A minibinder against Prochlorococcus pyridoxal phosphate homeostasis protein

The binder covers a surface of Prochlorococcus pyridoxal phosphate homeostasis protein made mostly of loops, rich in lysine and arginine and bordered by a helix bearing glutamates. It is a 74-residue minibinder that meets this surface mainly with its first and third helices. All structures and effects on binding here are computed, not measured.

Target sequence: MEISNYLQIKKELPLNVNLLAVSKGFGSQDIKIINDKGQNDFGESRFQEAIEKKLLLKDFKDIKWHFIGRIQSNKIRKIVQNFDYIHSVDSYEKLLKISNIAFEEHKNPLIMLQVKLMDDPSKGGFNPKDLLGKWDEIKQLKSIKIKGLMTINPKGLNSTQNIKLFKECRNLANSLKLHDCSMGMSQDWKEAVEAGSTWLRLGSIIFGNRSY

Starting binder: MPTARELYDQLFELDDEADQRGEVTPEDRARARRLAVEVLARLDPGDGERMRRHVEYAVYDLGDPEEAAEIRRL

This is the structural model for those sequences.
Amino acid sequence: MEISNYLQIKKELPLNVNLLAVSKGFGSQDIKIINDKGQNDFGESRFQEAIEKKLLLKDFKDIKWHFIGRIQSNKIRKIVQNFDYIHSVDSYEKLLKISNIAFEEHKNPLIMLQVKLMDDPSKGGFNPKDLLGKWDEIKQLKSIKIKGLMTINPKGLNSTQNIKLFKECRNLANSLKLHDCSMGMSQDWKEAVEAGSTWLRLGSIIFGNRSY
Amino acid sequence: MPTARELYDQLFELDDEADQRGEVTPEDRARARRLAVEVLARLDPGDGERMRRHVEYAVYDLGDPEEAAEIRRL
């Protein structure tokens, strides 16, 4: 647990930048420790892991749960039932299923659309041209609220390249009149902040090594 | 000789990469199962309960409930 890193980052962040504590691979005790320091937003990638933690933390009413993992069709209903935010919606097909299920479940999840800004086969996401072409249809979907975009930069970029790609995400979000950009992780969060991120996804820099 | 910890980190990274890609390949599933078996084989009896649970989560996320159940029985 890297509490001093957490407190320092929180102190340095602009007021309009939110921190998502990525708790994948950590237990409910680790979440309790950081929650005691005022952290309420936690990101989970694996549905089974997340549900077990939610049960252990059911009395912690201030926690907001963000789903940041791969959206599997057979788990969409459970994700909609259990998460306030979904950051990883990477296709119109998945978004439509989420919208329909949210209507049935009387839910209104907050959505980030994942975009792929470079030809990187190791990343999912909407192609920006396809997103723009579908935007009128996306805007009409009910029982969801599109808050912004999410992106993950390729590995191995220098600082200038990281900032440039993050700015492309920010510019795309602005062109769609979307406030939020979920971008920036442990290795590139400073570049993401400079480029106009509103949500950082920080795991190991906060929680430390996950193998204990 | 990789430790249980090193193998677990590889499994976690594989799961994370599949999440970032938005899909799971047959090679991902096969590698995940092999890593999970190797992690469990290296854990001391009575230790590693947290690691065992997260191995199960990873196999469930990369595979299916039956594969995760098989790993749980190891």

Each round makes one substitution in the template, the best binder so far, and is judged against it.

Round 1 tries E23→D in a binder loop, where the glutamate only grazes target R70. The substitution is worth a look, because it is predicted not to move binding. The aspartate grazes R70 too, so side-chain length seems to matter little here. The template is unchanged.

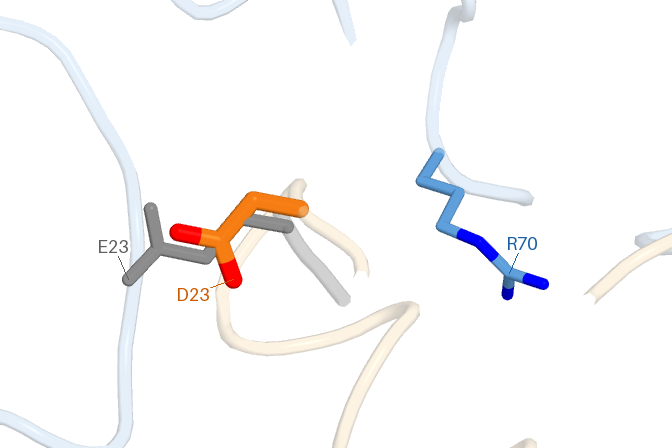
E23→D beside target R70, with the old side chain in gray, the new one in orange and the target in blue. The close-ups each come from a single predicted structure, whose polar contacts are dashed; the description keeps to bonds found in a majority of the models.

Round 2 tries Y57→D in helix 3, where the tyrosine lies against target R46, Q48, E49 and E52 and hydrogen bonds to E52. This is expected to weaken binding greatly. The variant cannot be placed reliably on the target. Aspartate probably gives up the ring's broad contact while bringing negative charge toward the glutamates. Y57 stays.

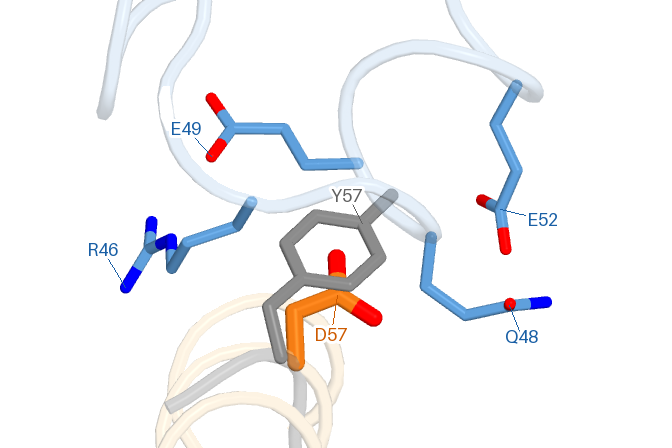
Y57→D laid onto the earlier design's pose, with target R46, Q48, E49 and E52.

Round 3 tries R50→K in helix 3, where the arginine touches target F26 and forms a salt bridge with target D30. Should the binder carry it, predicted affinity will hold about steady. The lysine rests on target Y212, while binder Y8 gains a hydrogen bond to target R46 and binder H54 leaves target E49. These shifts may cancel out. R50 stays.

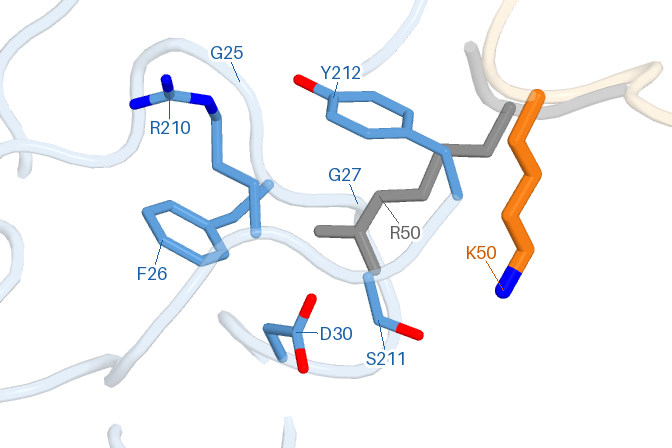
R50→K with target F26, D30 and Y212.

Round 4 tries A18→Q in helix 1, where the alanine hardly reaches target R70. It merits a look, because it is predicted to impair binding severely. No dependable bound arrangement emerges, and the alanine's contacts do not explain why. A larger side chain may disturb the binder's own packing. A18 stays.

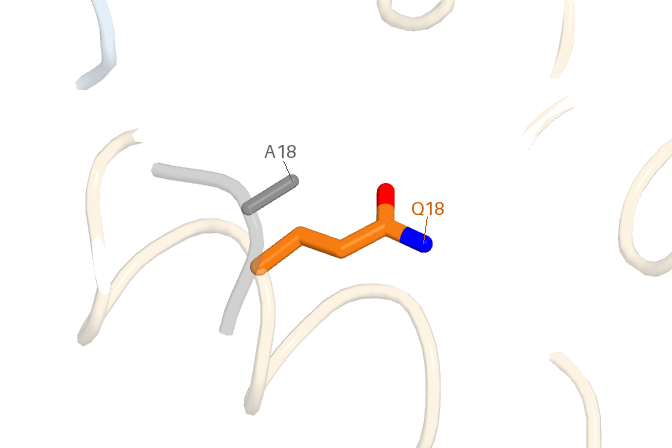
A18→Q, with no target residue close enough to be drawn.

Round 5 tries H54→R in helix 3, where the histidine contacts target G25 and E49 and hydrogen bonds to target R46. Binding is expected to be much weaker. The binder's placement becomes uncertain, plausibly because a long, positive side chain crowds and repels R46. The substitution is dropped.

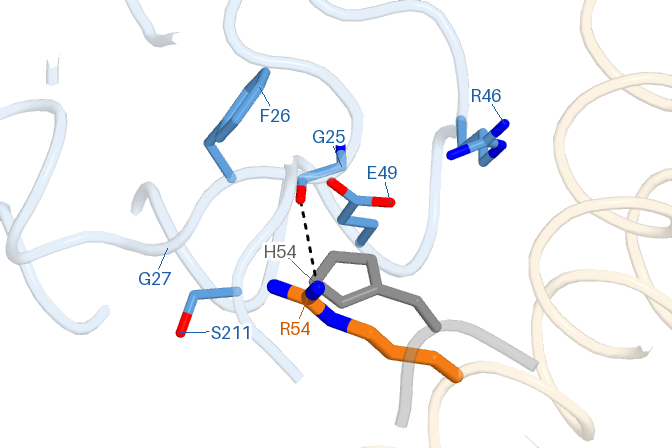
H54→R with target G25, R46 and E49.

Round 6 tries D19→E in helix 1. The aspartate pairs with target K24, touches target G69 and hydrogen bonds to the backbone of target R70. Should the binder carry glutamate, its computed affinity will fall sharply. The complex no longer has a well-defined geometry. Since the charge is the same, the extra length probably fits poorly so near the target backbone. D19 stays.

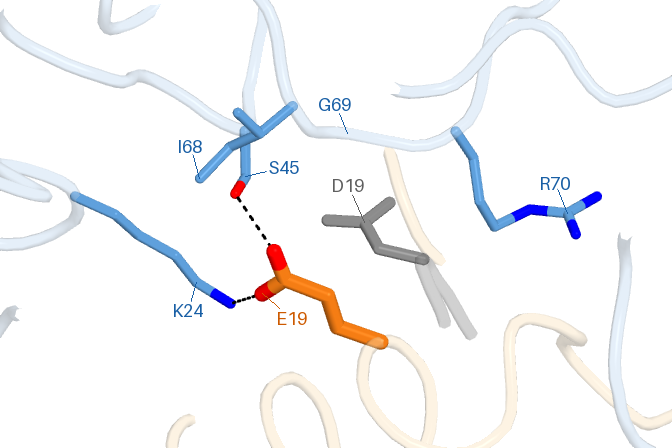
D19→E with target K24, G69 and R70.

Round 7 tries H54→E, replacing the histidine that contacts target G25, R46 and E49. It is worth a look, because it is predicted to improve binding. The glutamate forms a salt bridge with R46 and rests on target Y212, though it sits near the like-charged E49. Binder R5 gains a hydrogen bond to the backbone of target R210, and binder Y8 gains one to R46. Binder D15 and D19 lose salt bridges to target R46 and K24, respectively. Given how arginine fares here, complementing the charge of R46 is the likely benefit. This variant becomes the template.

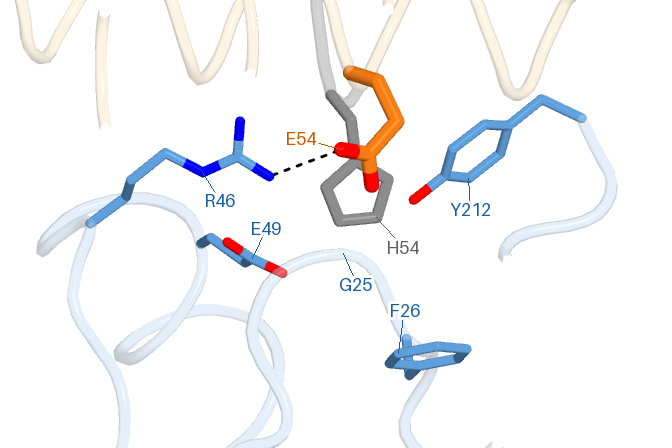
H54→E with target R46, E49 and Y212.

Round 8 tries Y60→K in helix 3, where the tyrosine leans on target Q48 and K75. This is expected to weaken binding. The lysine keeps Q48 but loses K75, probably because a ring can lie along a lysine's hydrocarbon stem whereas another positive charge is repelled. Y60 stays.

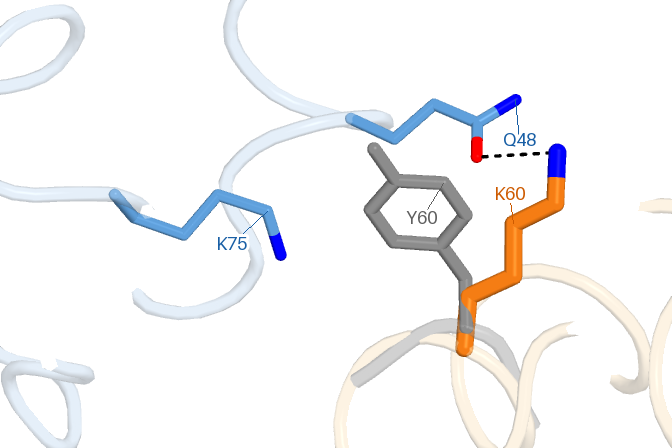
Y60→K with target Q48 and K75.

Round 9 tries D19→N. In this template the aspartate touches target G69 and holds target R70 by both a salt bridge and a hydrogen bond to its backbone. Should the binder carry asparagine, modelled affinity will hardly change. Only the backbone hydrogen bond remains, and binder D61 also loses its salt bridge to R70. Alongside the glutamate result on the earlier template, this suggests that length matters more than charge here. D19 stays.

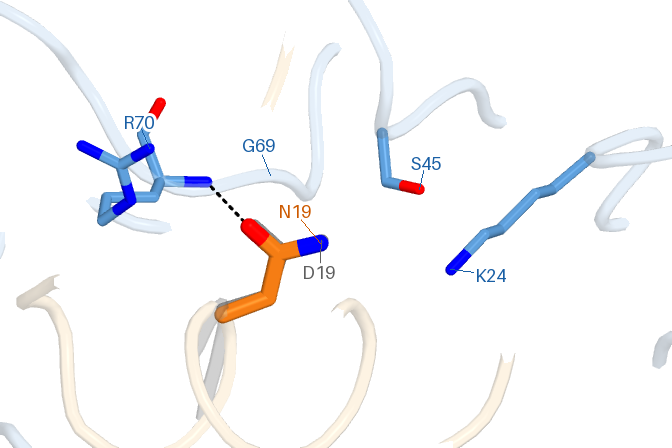
D19→N with target K24, G69 and R70.

Round 10 tries E23→R, reversing the charge of the loop residue that skims target R70. It is of interest because predicted binding stays about the same. The arginine also only skims R70, probably too loosely for charge to count. E23 stays.

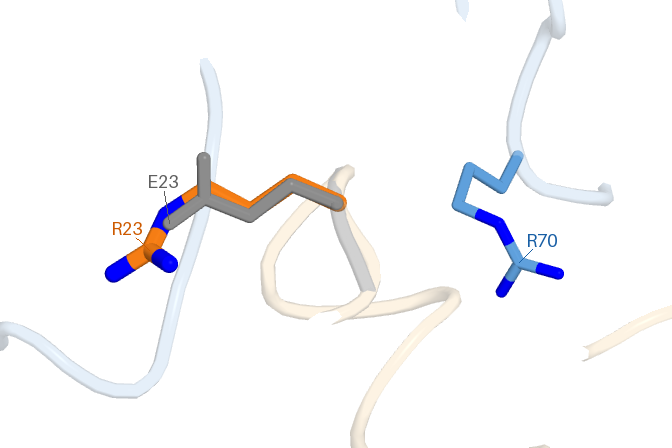
E23→R with target R70.

Round 11 tries E23→G, removing that same side chain at the edge of target R70. This is expected to weaken binding greatly. Contact with R70 stays marginal. Binder D15, D19 and D61 gain salt bridges to target R46, K24 and K75, respectively, while binder R5 loses its hydrogen bond to target R210. These contacts do not account for the drop. A glycine next to binder G22 may make the loop too flexible, which aspartate and arginine would avoid. E23 stays.

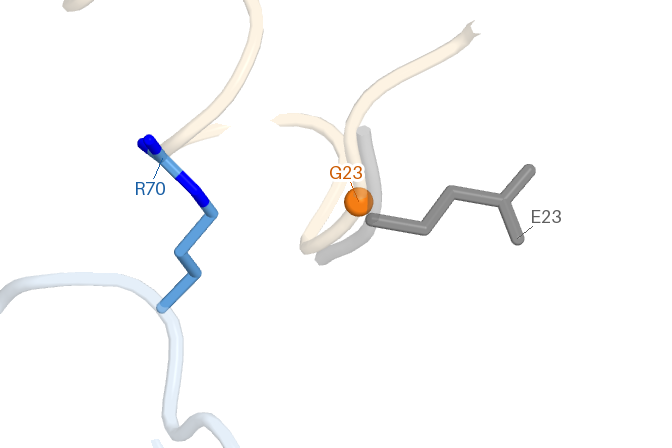
E23→G with target R70.

Round 12 tries R50→L, where the arginine now rests on target Y212. Should the binder carry leucine, predicted affinity will fall. Leucine touches Y212 as well, so the contacts offer no explanation. Since lysine is tolerated on the earlier template, the site may prefer a long, positive side chain, perhaps because target D30 is nearby. R50 stays.

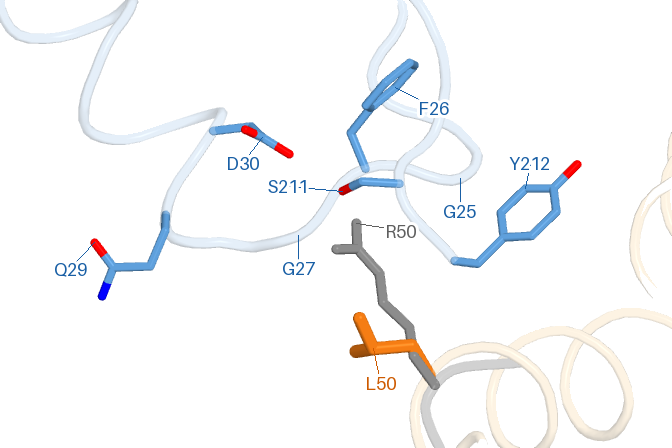
R50→L with target F26, D30 and Y212.

Round 13 tries Y57→H, at the tyrosine spanning target R46, Q48, E49 and E52. It deserves a look, because it is modelled to impair binding badly. The variant has no trustworthy bound position. Like aspartate, histidine is probably too short to cover this patch and reach E52, even though it is aromatic. Y57 stays.

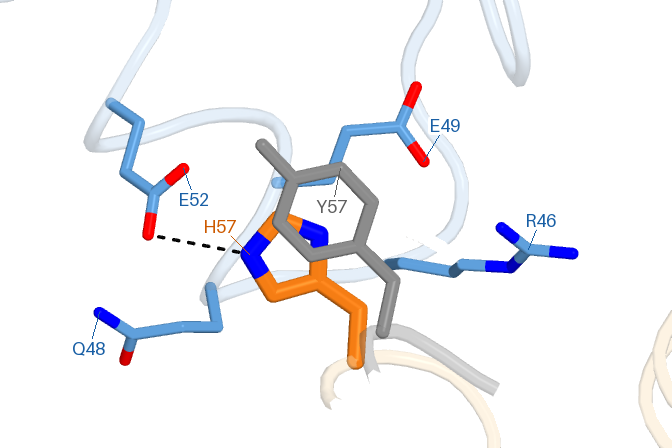
Y57→H with target R46, Q48, E49 and E52.

Round 14 tries D16→R in helix 1, where the aspartate forms a salt bridge with target K24. This is expected to weaken binding sharply. How the variant would dock is unclear. The likely cause is that attraction to K24 turns into repulsion, with added bulk. D16 stays.

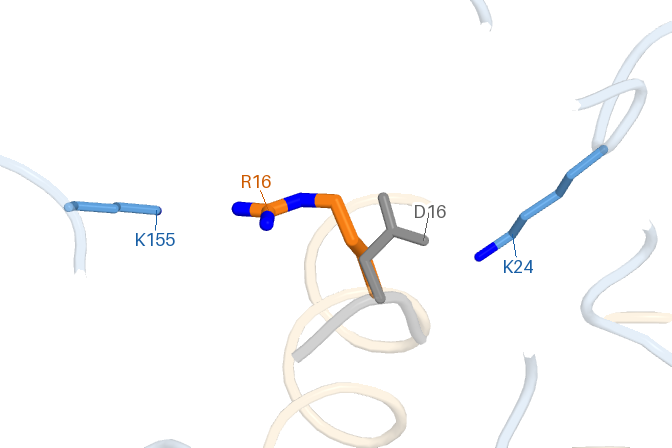
D16→R with target K24 and K155.

Round 15 tries A68→L in helix 4, where the alanine makes no consistent contact with the target. Should the binder carry leucine, predicted affinity will rise. The leucine has no lasting target contact either, but binder D61 gains a hydrogen bond to target Q72. The effect seems indirect, perhaps through firmer packing within the binder that steadies helix 3. This variant, which also has E54, becomes the template.

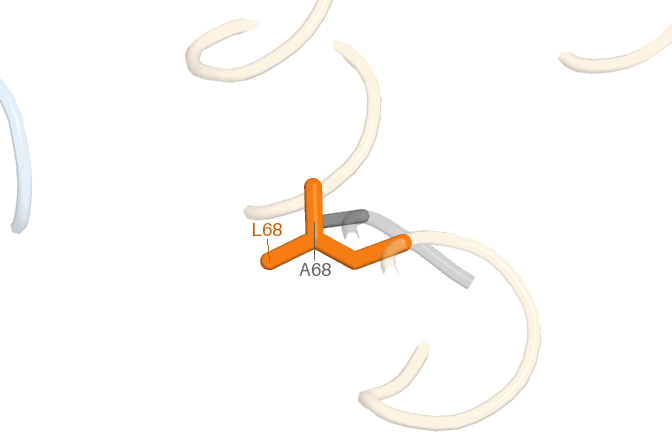
A68→L, with no target residue close enough to be drawn.

Round 16 tries E23→R on the new template, where the glutamate still just brushes target R70. The repeat is worth a look, because again it is predicted not to move binding. The arginine stays peripheral, and binder D15 loses its salt bridge to target K24 at no evident cost. Charge at position 23 again seems unimportant. E23 stays.

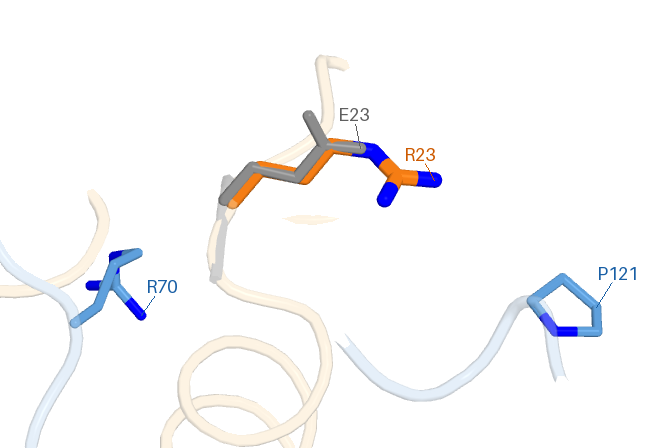
E23→R with target R70 and P121.

Round 17 tries Y60→K on this template, where the tyrosine still lies against target Q48 and K75. It is expected to weaken binding greatly. The lysine touches and hydrogen bonds to Q48 but leaves K75, and binder D61 loses its new hydrogen bond to target Q72. That added loss may be why the penalty exceeds that of round 8. Y60 stays.

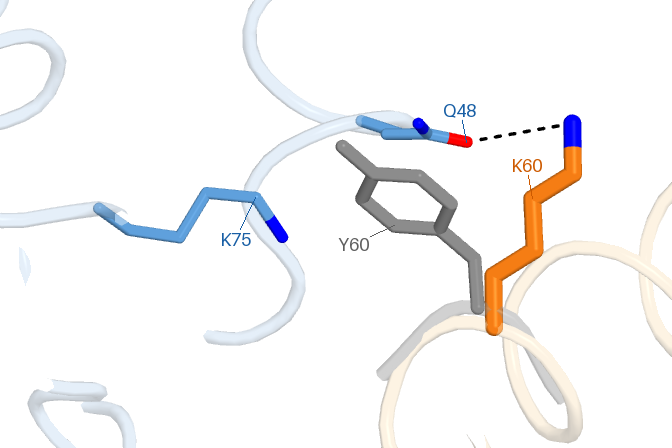
Y60→K with target Q48 and K75.

Round 18 tries F12→R in helix 1, where the ring sits against target K24 and R210. Should the binder carry arginine, computed affinity will fall steeply. The arginine loses K24 and lies against R210, bringing like charges together. Binder D9 loses its salt bridge to R210, binder D15 its contact with target R46, and binder D61 its hydrogen bond to target Q72. A neutral ring probably suits these basic side chains because it covers their stems without repelling them. F12 stays.

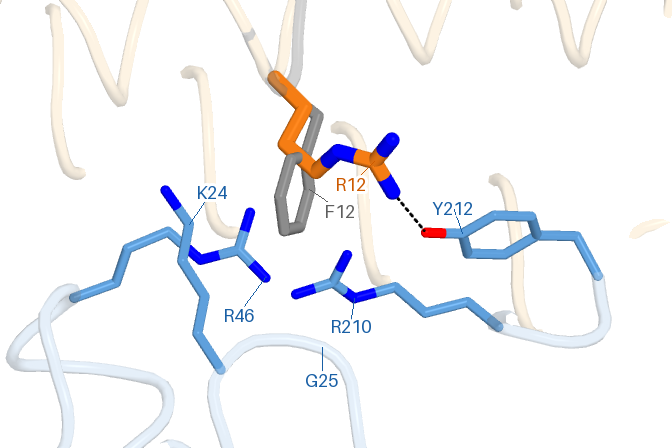
F12→R with target K24, R46 and R210.

The best design is H54→E + A68→L. It is predicted to bind far better than the starting binder, and its interface is modelled with confidence.

Final binder: MPTARELYDQLFELDDEADQRGEVTPEDRARARRLAVEVLARLDPGDGERMRREVEYAVYDLGDPEELAEIRRL

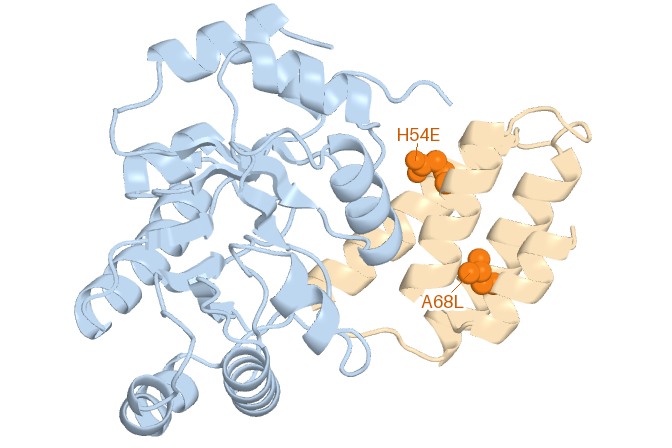
The final complex, with the target in pale blue, the binder in pale orange and the side chains from H54→E + A68→L as orange spheres.

The predictions favor a binder that meets this largely basic surface with acidic and aromatic side chains. On helix 1, that means a neutral ring at 12 against target K24 and R210, an acid at 16 for K24, a small residue at 18, and a short aspartate or asparagine at 19 for the backbone of target R70. Binder Q20 and R21 also make backbone hydrogen bonds to target G124, though no round tests them.

On helix 3, the predictions favor arginine or lysine at 50, glutamate at 54 for target R46, tyrosine at 57 reaching from R46 to target E52, and tyrosine at 60 against target Q48 and K75. Leucine at 68 appears to help from outside the interface, and position 23 accepts either charge. The predictions argue against positive charge at 12, 16, 54 and 60, longer side chains at 18 and 19, smaller ones at 57, leucine at 50 and glycine at 23.